# Interface edits in a minibinder against a bacterial ABM domain-containing protein

Target, a bacterial ABM domain-containing protein: MREHRDKGDPSYYAVIFTSKRTQGDKGYAAMAQHIEELAREQPGFLGIESTQNQQLGITISYWSSLEAIKAWREHPAHKVAQKRGKNEWYKYYAVRICKVESERFFEAN

Starting minibinder: GVDYDDGVYHLKEPNGAQLWVVNEPDNMVVFFENLEPGLSPEQVRERAEKAVSKVAKIVEKESARARDWVKQVFERLKTVDYSKGSFMIIVKPQ

Every structure and binding effect described here was predicted computationally, not measured.

## Glu33Thr and Phe87Leu

The first candidate changed binder Glu33, a strand 4 residue salt-bridged to target Arg84, and Phe87 on strand 5, which only grazed target His34. As a result of the pair, predicted affinity fell sharply, and no reliable bound arrangement emerged. Losing the salt bridge was a plausible cause, although neither edit was tested alone.

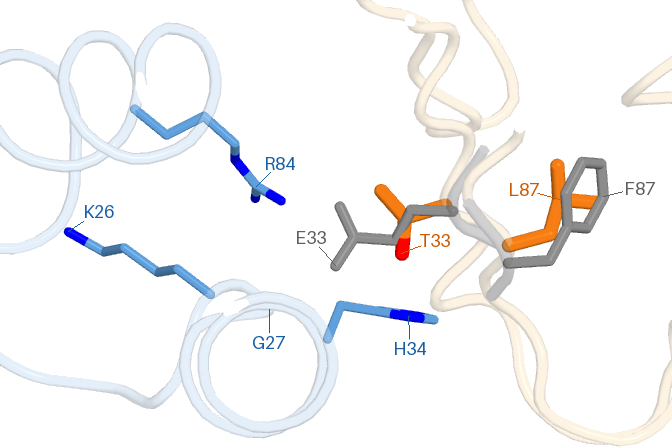
Glu33Thr and Phe87Leu near target His34 and Arg84, with old side chains in gray, new ones in orange and target residues in blue. Only one of the repeated predictions is pictured each time, with dashes for its possible hydrogen bonds; a bond that most other predictions lack is treated as absent in the text.

## Val22Tyr and Ser86Leu

Binder Val22 on strand 3 rested against target Pro76, while Ser86 on strand 5 hydrogen-bonded to target His34. Of the parent (still the starting design) and this candidate, the parent was by far the better predicted binder. The candidate could not be placed with confidence. Leucine cannot replace serine's hydrogen bond, and tyrosine may have been too bulky, so either could have hurt.

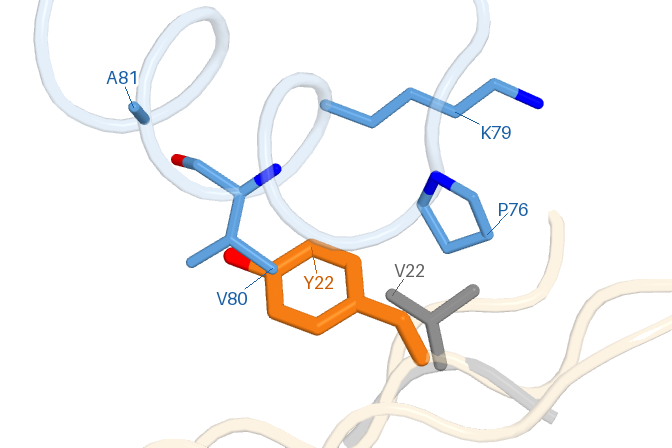
Val22Tyr laid onto the parent's pose, near target Pro76, Lys79 and Val80.

## Phe31Leu and Ser86Thr

These edits removed the strand 4 ring that lay against target Met31 and His34, and added a methyl group to the serine bonded to that histidine. Predicted affinity turned out much lower. With no trustworthy model of the complex, contacts could not explain why such conservative edits cost so much.

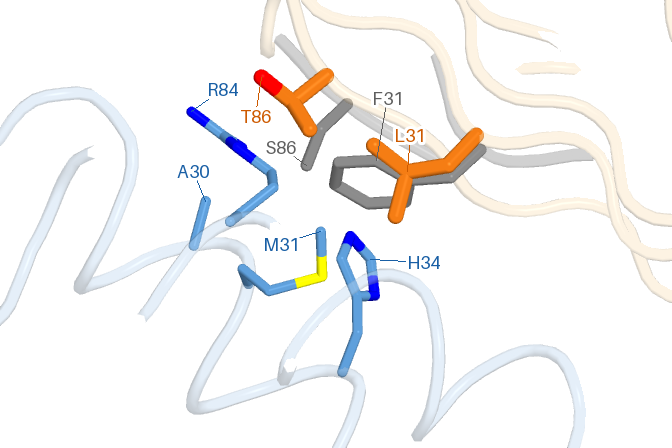
Phe31Leu and Ser86Thr beside target Ala30, Met31 and His34.

## Leu35Thr

Binder Leu35 sat in a loop, just brushing target Gly27. With Leu35Thr, predicted affinity held, and the parent was kept. The smaller, polar threonine made no consistent contact with the target, suggesting that the leucine had contributed little.

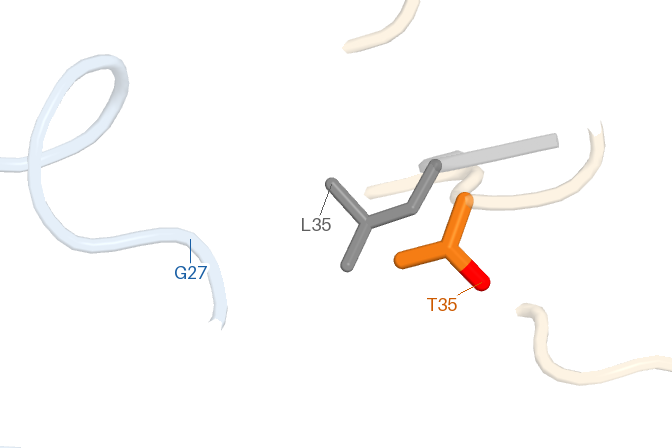
Leu35Thr near target Gly27.

## Phe31Tyr

This edit added a hydroxyl to the binder ring lying against target Met31 and His34. Of the two designs, the candidate was the better predicted binder, and it became the parent. Tyrosine touched the same target residues, so the contacts did not explain the gain, although a hydroxyl does give the ring a way to form hydrogen bonds.

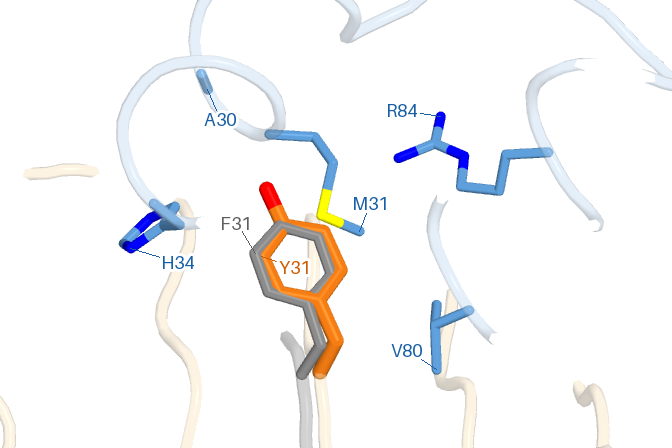
Phe31Tyr among target Met31, His34, Val80 and Arg84.

## Trp20Leu

Binder Trp20 on strand 3 covered target Val80 and Arg84. Predicted affinity following Trp20Leu came out lower. Leucine still reached both, and contacts appeared elsewhere: binder Asp3 formed a salt bridge with target Lys83, binder His10 leaned on that lysine, and binder Tyr31 met target Val80. These apparently could not replace the broad indole face, which suits both a hydrophobic valine and arginine's long side chain.

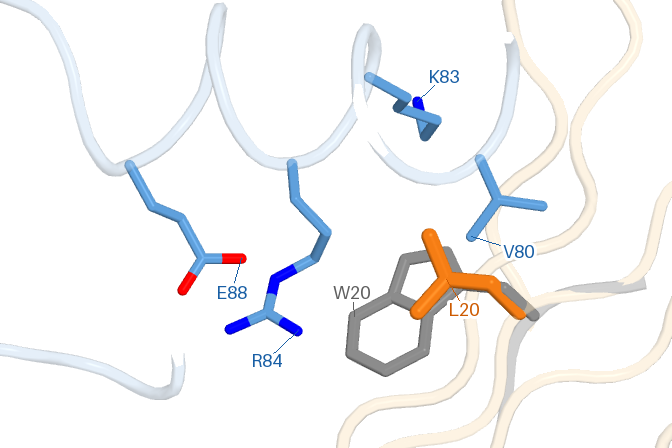
Trp20Leu facing target Val80, Lys83 and Arg84.

## Trp20Leu and Val22Ile

Here the same tryptophan edit came with an enlargement of binder Val22, the neighbor of target Pro76. Together they lowered predicted affinity steeply. Leu20 kept the tryptophan's partners, binder Tyr31 again met target Val80, and Ile22 touched target Pro76, Lys79 and Val80. Since Trp20Leu alone had cost less, isoleucine seemed to add a penalty, perhaps by crowding the target helix.

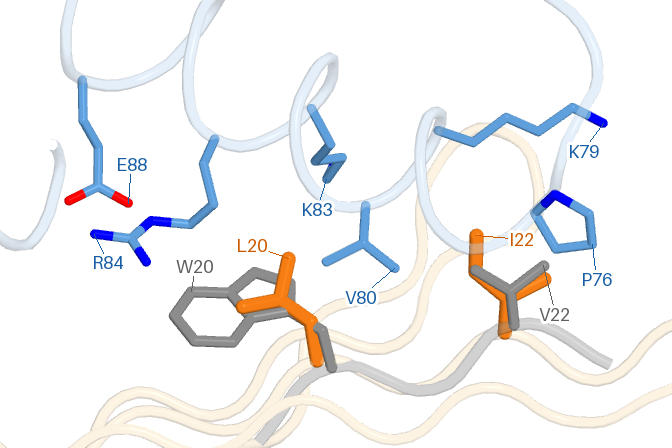
Trp20Leu and Val22Ile along target Pro76, Lys79, Val80 and Arg84.

## Ser86His

Binder Ser86 offered the target only its hydrogen bond to His34. Between the parent and the Ser86His candidate, the predictions favored the candidate, so the edit was carried forward with Tyr31. Histidine preserved the bond while settling against target Ala30 and His34, and binder Met88 also gained contact with that target histidine. The likely advantage was a ring that added packing without giving up the polar interaction.

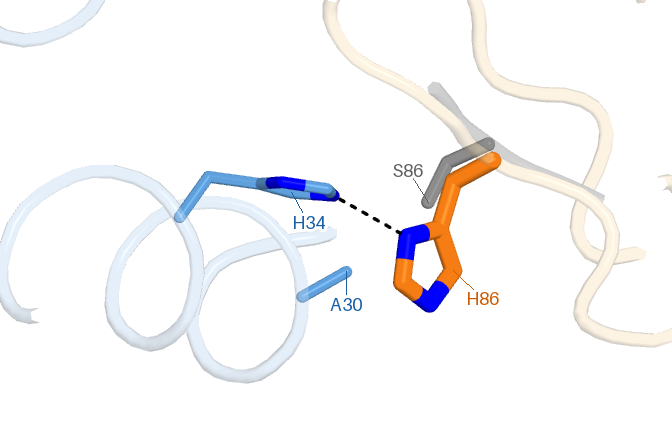
Ser86His beside target Ala30 and His34.

## His86Tyr

This candidate put a longer aromatic side chain in place of the new histidine, which touched target Ala30 and bonded to target His34. Computed affinity turned out far lower. Tyrosine lay against both residues, but its hydrogen bond went to target Gln33. The position probably needed a polar group at the right distance for target His34, which tyrosine overshot.

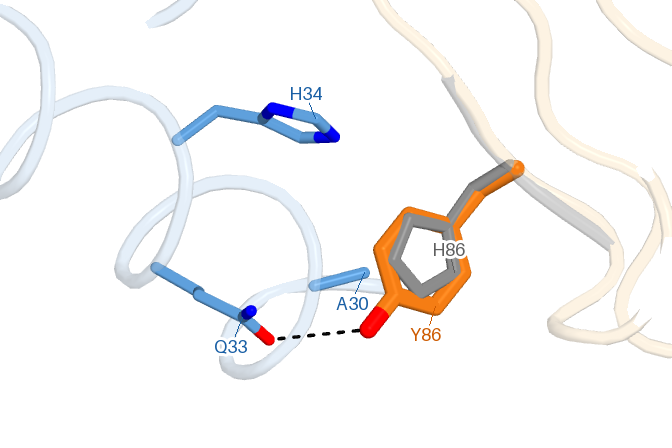
His86Tyr with target Ala30, Gln33 and His34.

## Val29Leu

Binder Val29 on strand 4 sat against target Pro76 and Ala77. After Val29Leu, predicted affinity held steady, and the parent stayed. Leucine kept both partners, while binder Met88 gained target Leu38 and binder Asn27 lost target Pro76. The extra carbon seemed to redistribute packing without improving it.

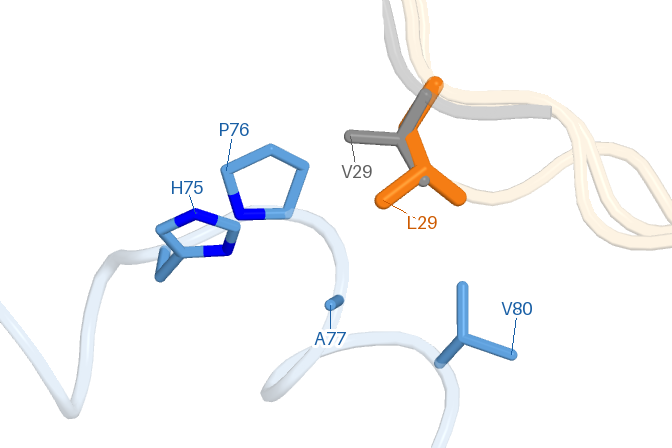
Val29Leu near target Pro76 and Ala77.

## Val29Leu and Glu33Lys

Val29Leu was next paired with a charge reversal at binder Glu33, the salt-bridge partner of target Arg84. Of the two designs, the parent was predicted to bind far better. Leu29 behaved as before and binder Met88 picked up target Met31, but Lys33 only skimmed target Gly27, Ala30 and Arg84. Because Val29Leu alone had been neutral, the likely cause was trading an attractive charge pair for a lysine facing an arginine.

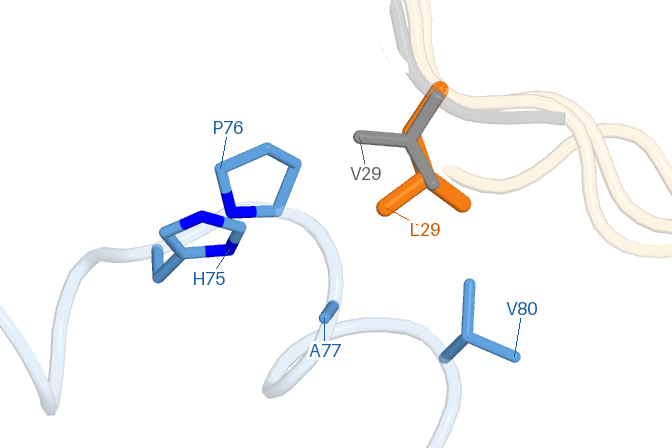
The Val29Leu edit of this pair, near target His75, Pro76 and Ala77.

## Glu24Lys

Binder Glu24 on strand 3 touched target Pro76 and formed a salt bridge with target Lys79. Predicted affinity following Glu24Lys was essentially unchanged, and the edit was not kept. Lysine still met target Pro76, though binder Asn27 no longer did, and it put a like charge near target Lys79. Water may have screened these flexible side chains enough that their charges mattered little.

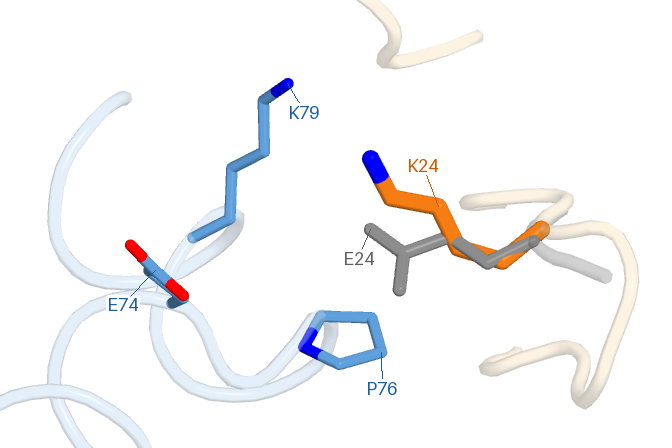
Glu24Lys near target Glu74, Pro76 and Lys79.

## Val8Ile and Asn27Met

Binder Val8 on strand 2 leaned on target Lys83, and Asn27 on strand 4 touched target Pro76. As a result of these edits, predicted affinity increased, and both entered the parent. Ile8 reached target Val80 as well as Lys83, and Met27 spanned target His75 and Pro76. Binder His86 lost its packing with target His34 but kept the hydrogen bond. Wider hydrophobic coverage probably helped, though the gain could not be assigned to either edit.

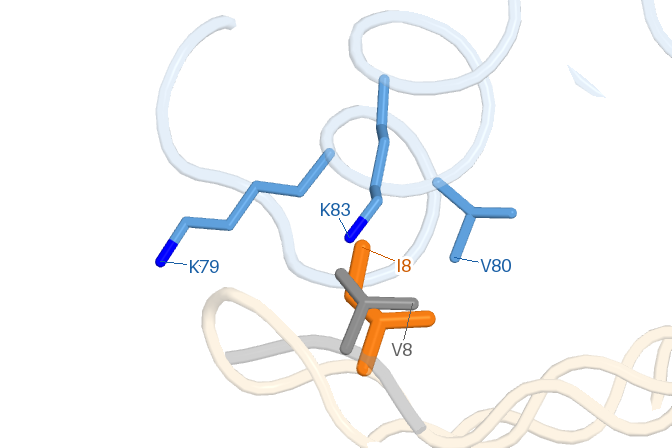
Val8Ile beside target Lys79, Val80 and Lys83.

## Asp6Glu and Glu24Val

Binder Asp6, in a loop, scarcely reached target Lys83, while binder Glu24 still met target Pro76 and Lys79. Neither parent nor candidate was the clearly better predicted binder, so the parent remained. Glu6 stayed marginal, Val24 kept the proline contact without the salt bridge, and binder Leu35 settled onto target Gly27. Once more, the charge at position 24 looked dispensable.

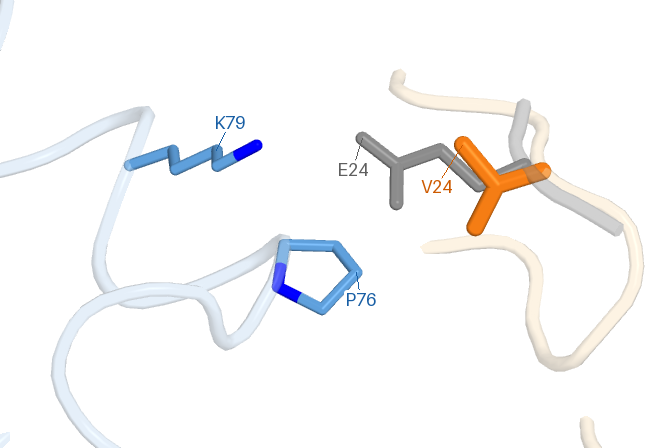
Glu24Val near target Pro76 and Lys79.

## Met88Phe

Binder Met88 on strand 5 contacted target His34 and Ala77. Modelled affinity following Met88Phe turned out about the same, and methionine was retained. The ring kept both partners and added target Met31, Ile35 and Leu38. The wider contact brought no evident benefit, perhaps because flexible methionine already filled the space adequately.

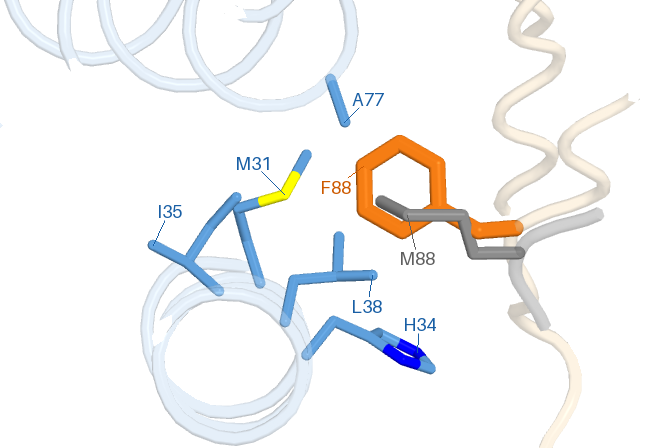
Met88Phe among target Met31, His34, Ile35, Leu38 and Ala77.

## Asp6Asn and Glu33Pro

This candidate removed two binder charges: Asp6, at the fringe of target Lys83, and Glu33, paired with target Arg84. Predicted affinity dropped heavily as a result. Asn6 had no stable contact and Pro33 hardly reached the arginine, although binder Trp20, His86 and Met88 gained packing with target Lys83, His34 and Met31, respectively. Proline was the likelier culprit, since it removed the salt bridge and tends to disrupt strands, but it was not tested alone.

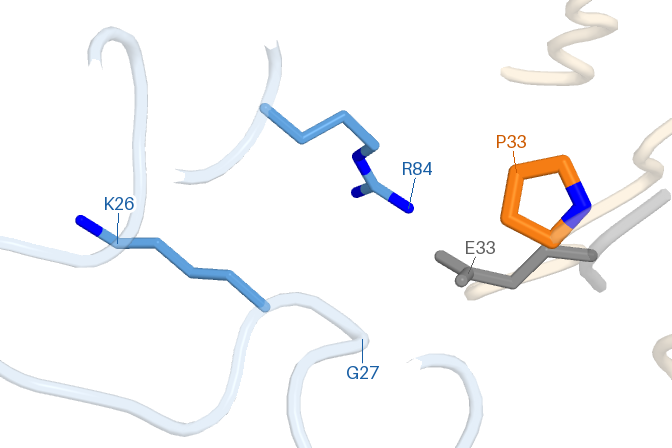
Glu33Pro near target Lys26, Gly27 and Arg84.

## Glu24Lys and Leu35Pro

The charge reversal opposite target Lys79 returned, alongside an edit to binder Leu35, which lightly touched target Lys26 and Gly27. The predictions favored neither design, leaving the parent in place. Lys24 stayed against target Pro76, and Pro35 made no lasting contact. This peripheral loop apparently had room for even proline's restricted backbone.

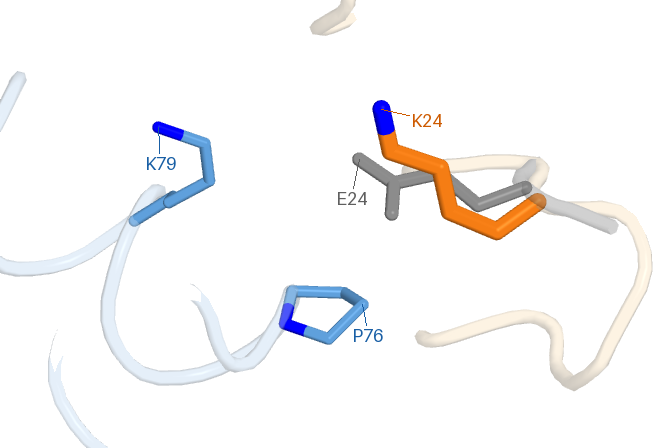
Glu24Lys beside target Pro76 and Lys79.

## Leu35Phe

The same loop leucine, at the edge of target Lys26 and Gly27, was replaced with an aromatic residue. Predicted affinity came out level with the parent's, and the edit was dropped. Phenylalanine lay against target Gly27 and Ala30, and binder His86 regained packing with target His34. The patch under the ring may have been too shallow to reward a larger side chain.

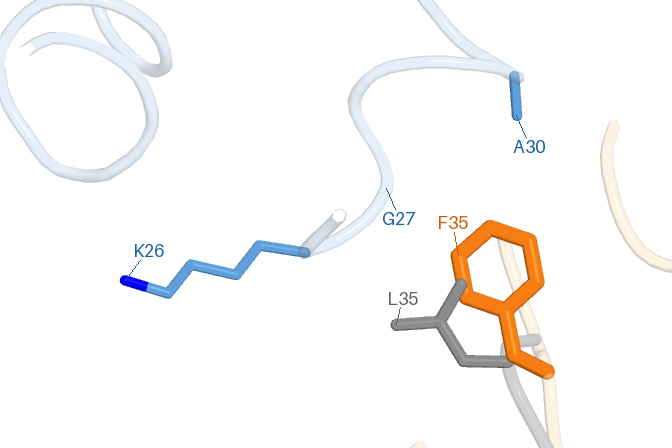
Leu35Phe near target Lys26, Gly27 and Ala30.

## Asp26Ala and Tyr31Ile

Binder Asp26, in a loop, grazed target Pro76. In this parent, binder Tyr31 touched target Met31 and His34 and also hydrogen-bonded to that methionine's backbone. With both edits, predicted affinity held, and the parent was kept. Ala26 had no consistent contact, while Ile31 met target Met31 and Val80 without the hydrogen bond. New packing may have offset the loss, or Asp26Ala may have compensated.

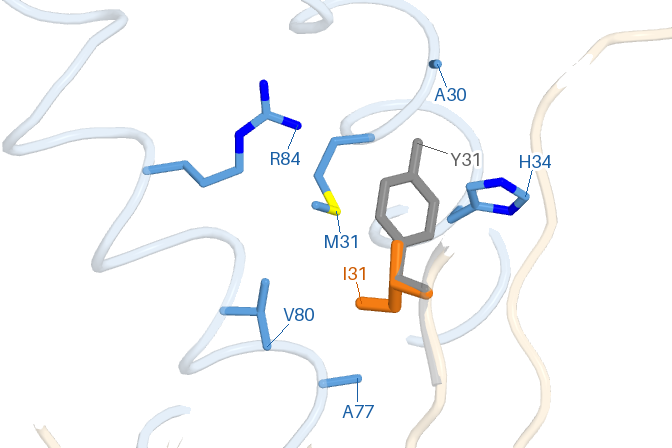
Tyr31Ile among target Met31, His34 and Val80.

## The best design and what the predictions favored

The best design carried Val8Ile, Asn27Met, Phe31Tyr and Ser86His. It was predicted to bind far better than the start, with a confidently modelled interface.

Final sequence: GVDYDDGIYHLKEPNGAQLWVVNEPDMMVVYFENLEPGLSPEQVRERAEKAVSKVAKIVEKESARARDWVKQVFERLKTVDYSKGHFMIIVKPQ

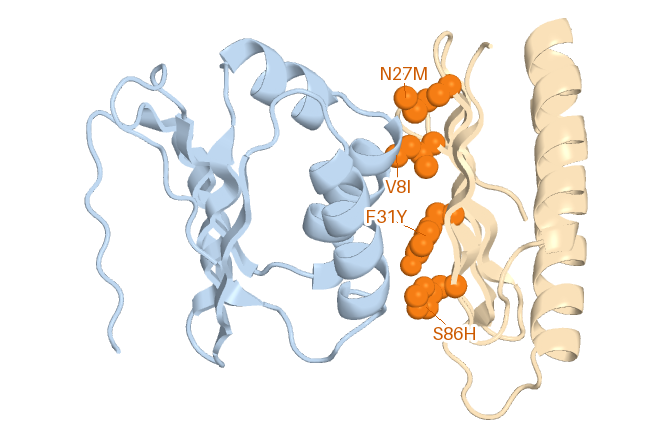
The final complex, with the target in pale blue, the binder in pale orange and side chains that differ from the start as orange spheres.

The predictions favored binder strands presenting a largely hydrophobic face to the target's helices. Binder Ile8 and Trp20 covered target Val80 and the nearby Lys83 and Arg84. Binder Val22, Met27 and Val29 surrounded target Pro76, while binder Met88 met target His34 and Ala77, and the unedited Ile90 met target Leu38. At binder position 31, tyrosine outranked phenylalanine, though isoleucine was tolerated alongside Asp26Ala.

Two polar contacts appeared worth protecting: binder Glu33 with target Arg84, and binder His86 with target His34. Every candidate that replaced Glu33 fared far worse, although each carried a second edit. Binder Asp5 also paired with target Lys83, but its importance went untested.

The predictions argued against shrinking binder Trp20, enlarging Val22, removing the acid at position 33 or putting tyrosine at 86. They were largely indifferent to the charge at binder position 24, the loop residue at 35, and modest extra bulk at 29 or 88, so added contacts alone were a poor guide to better predicted binding.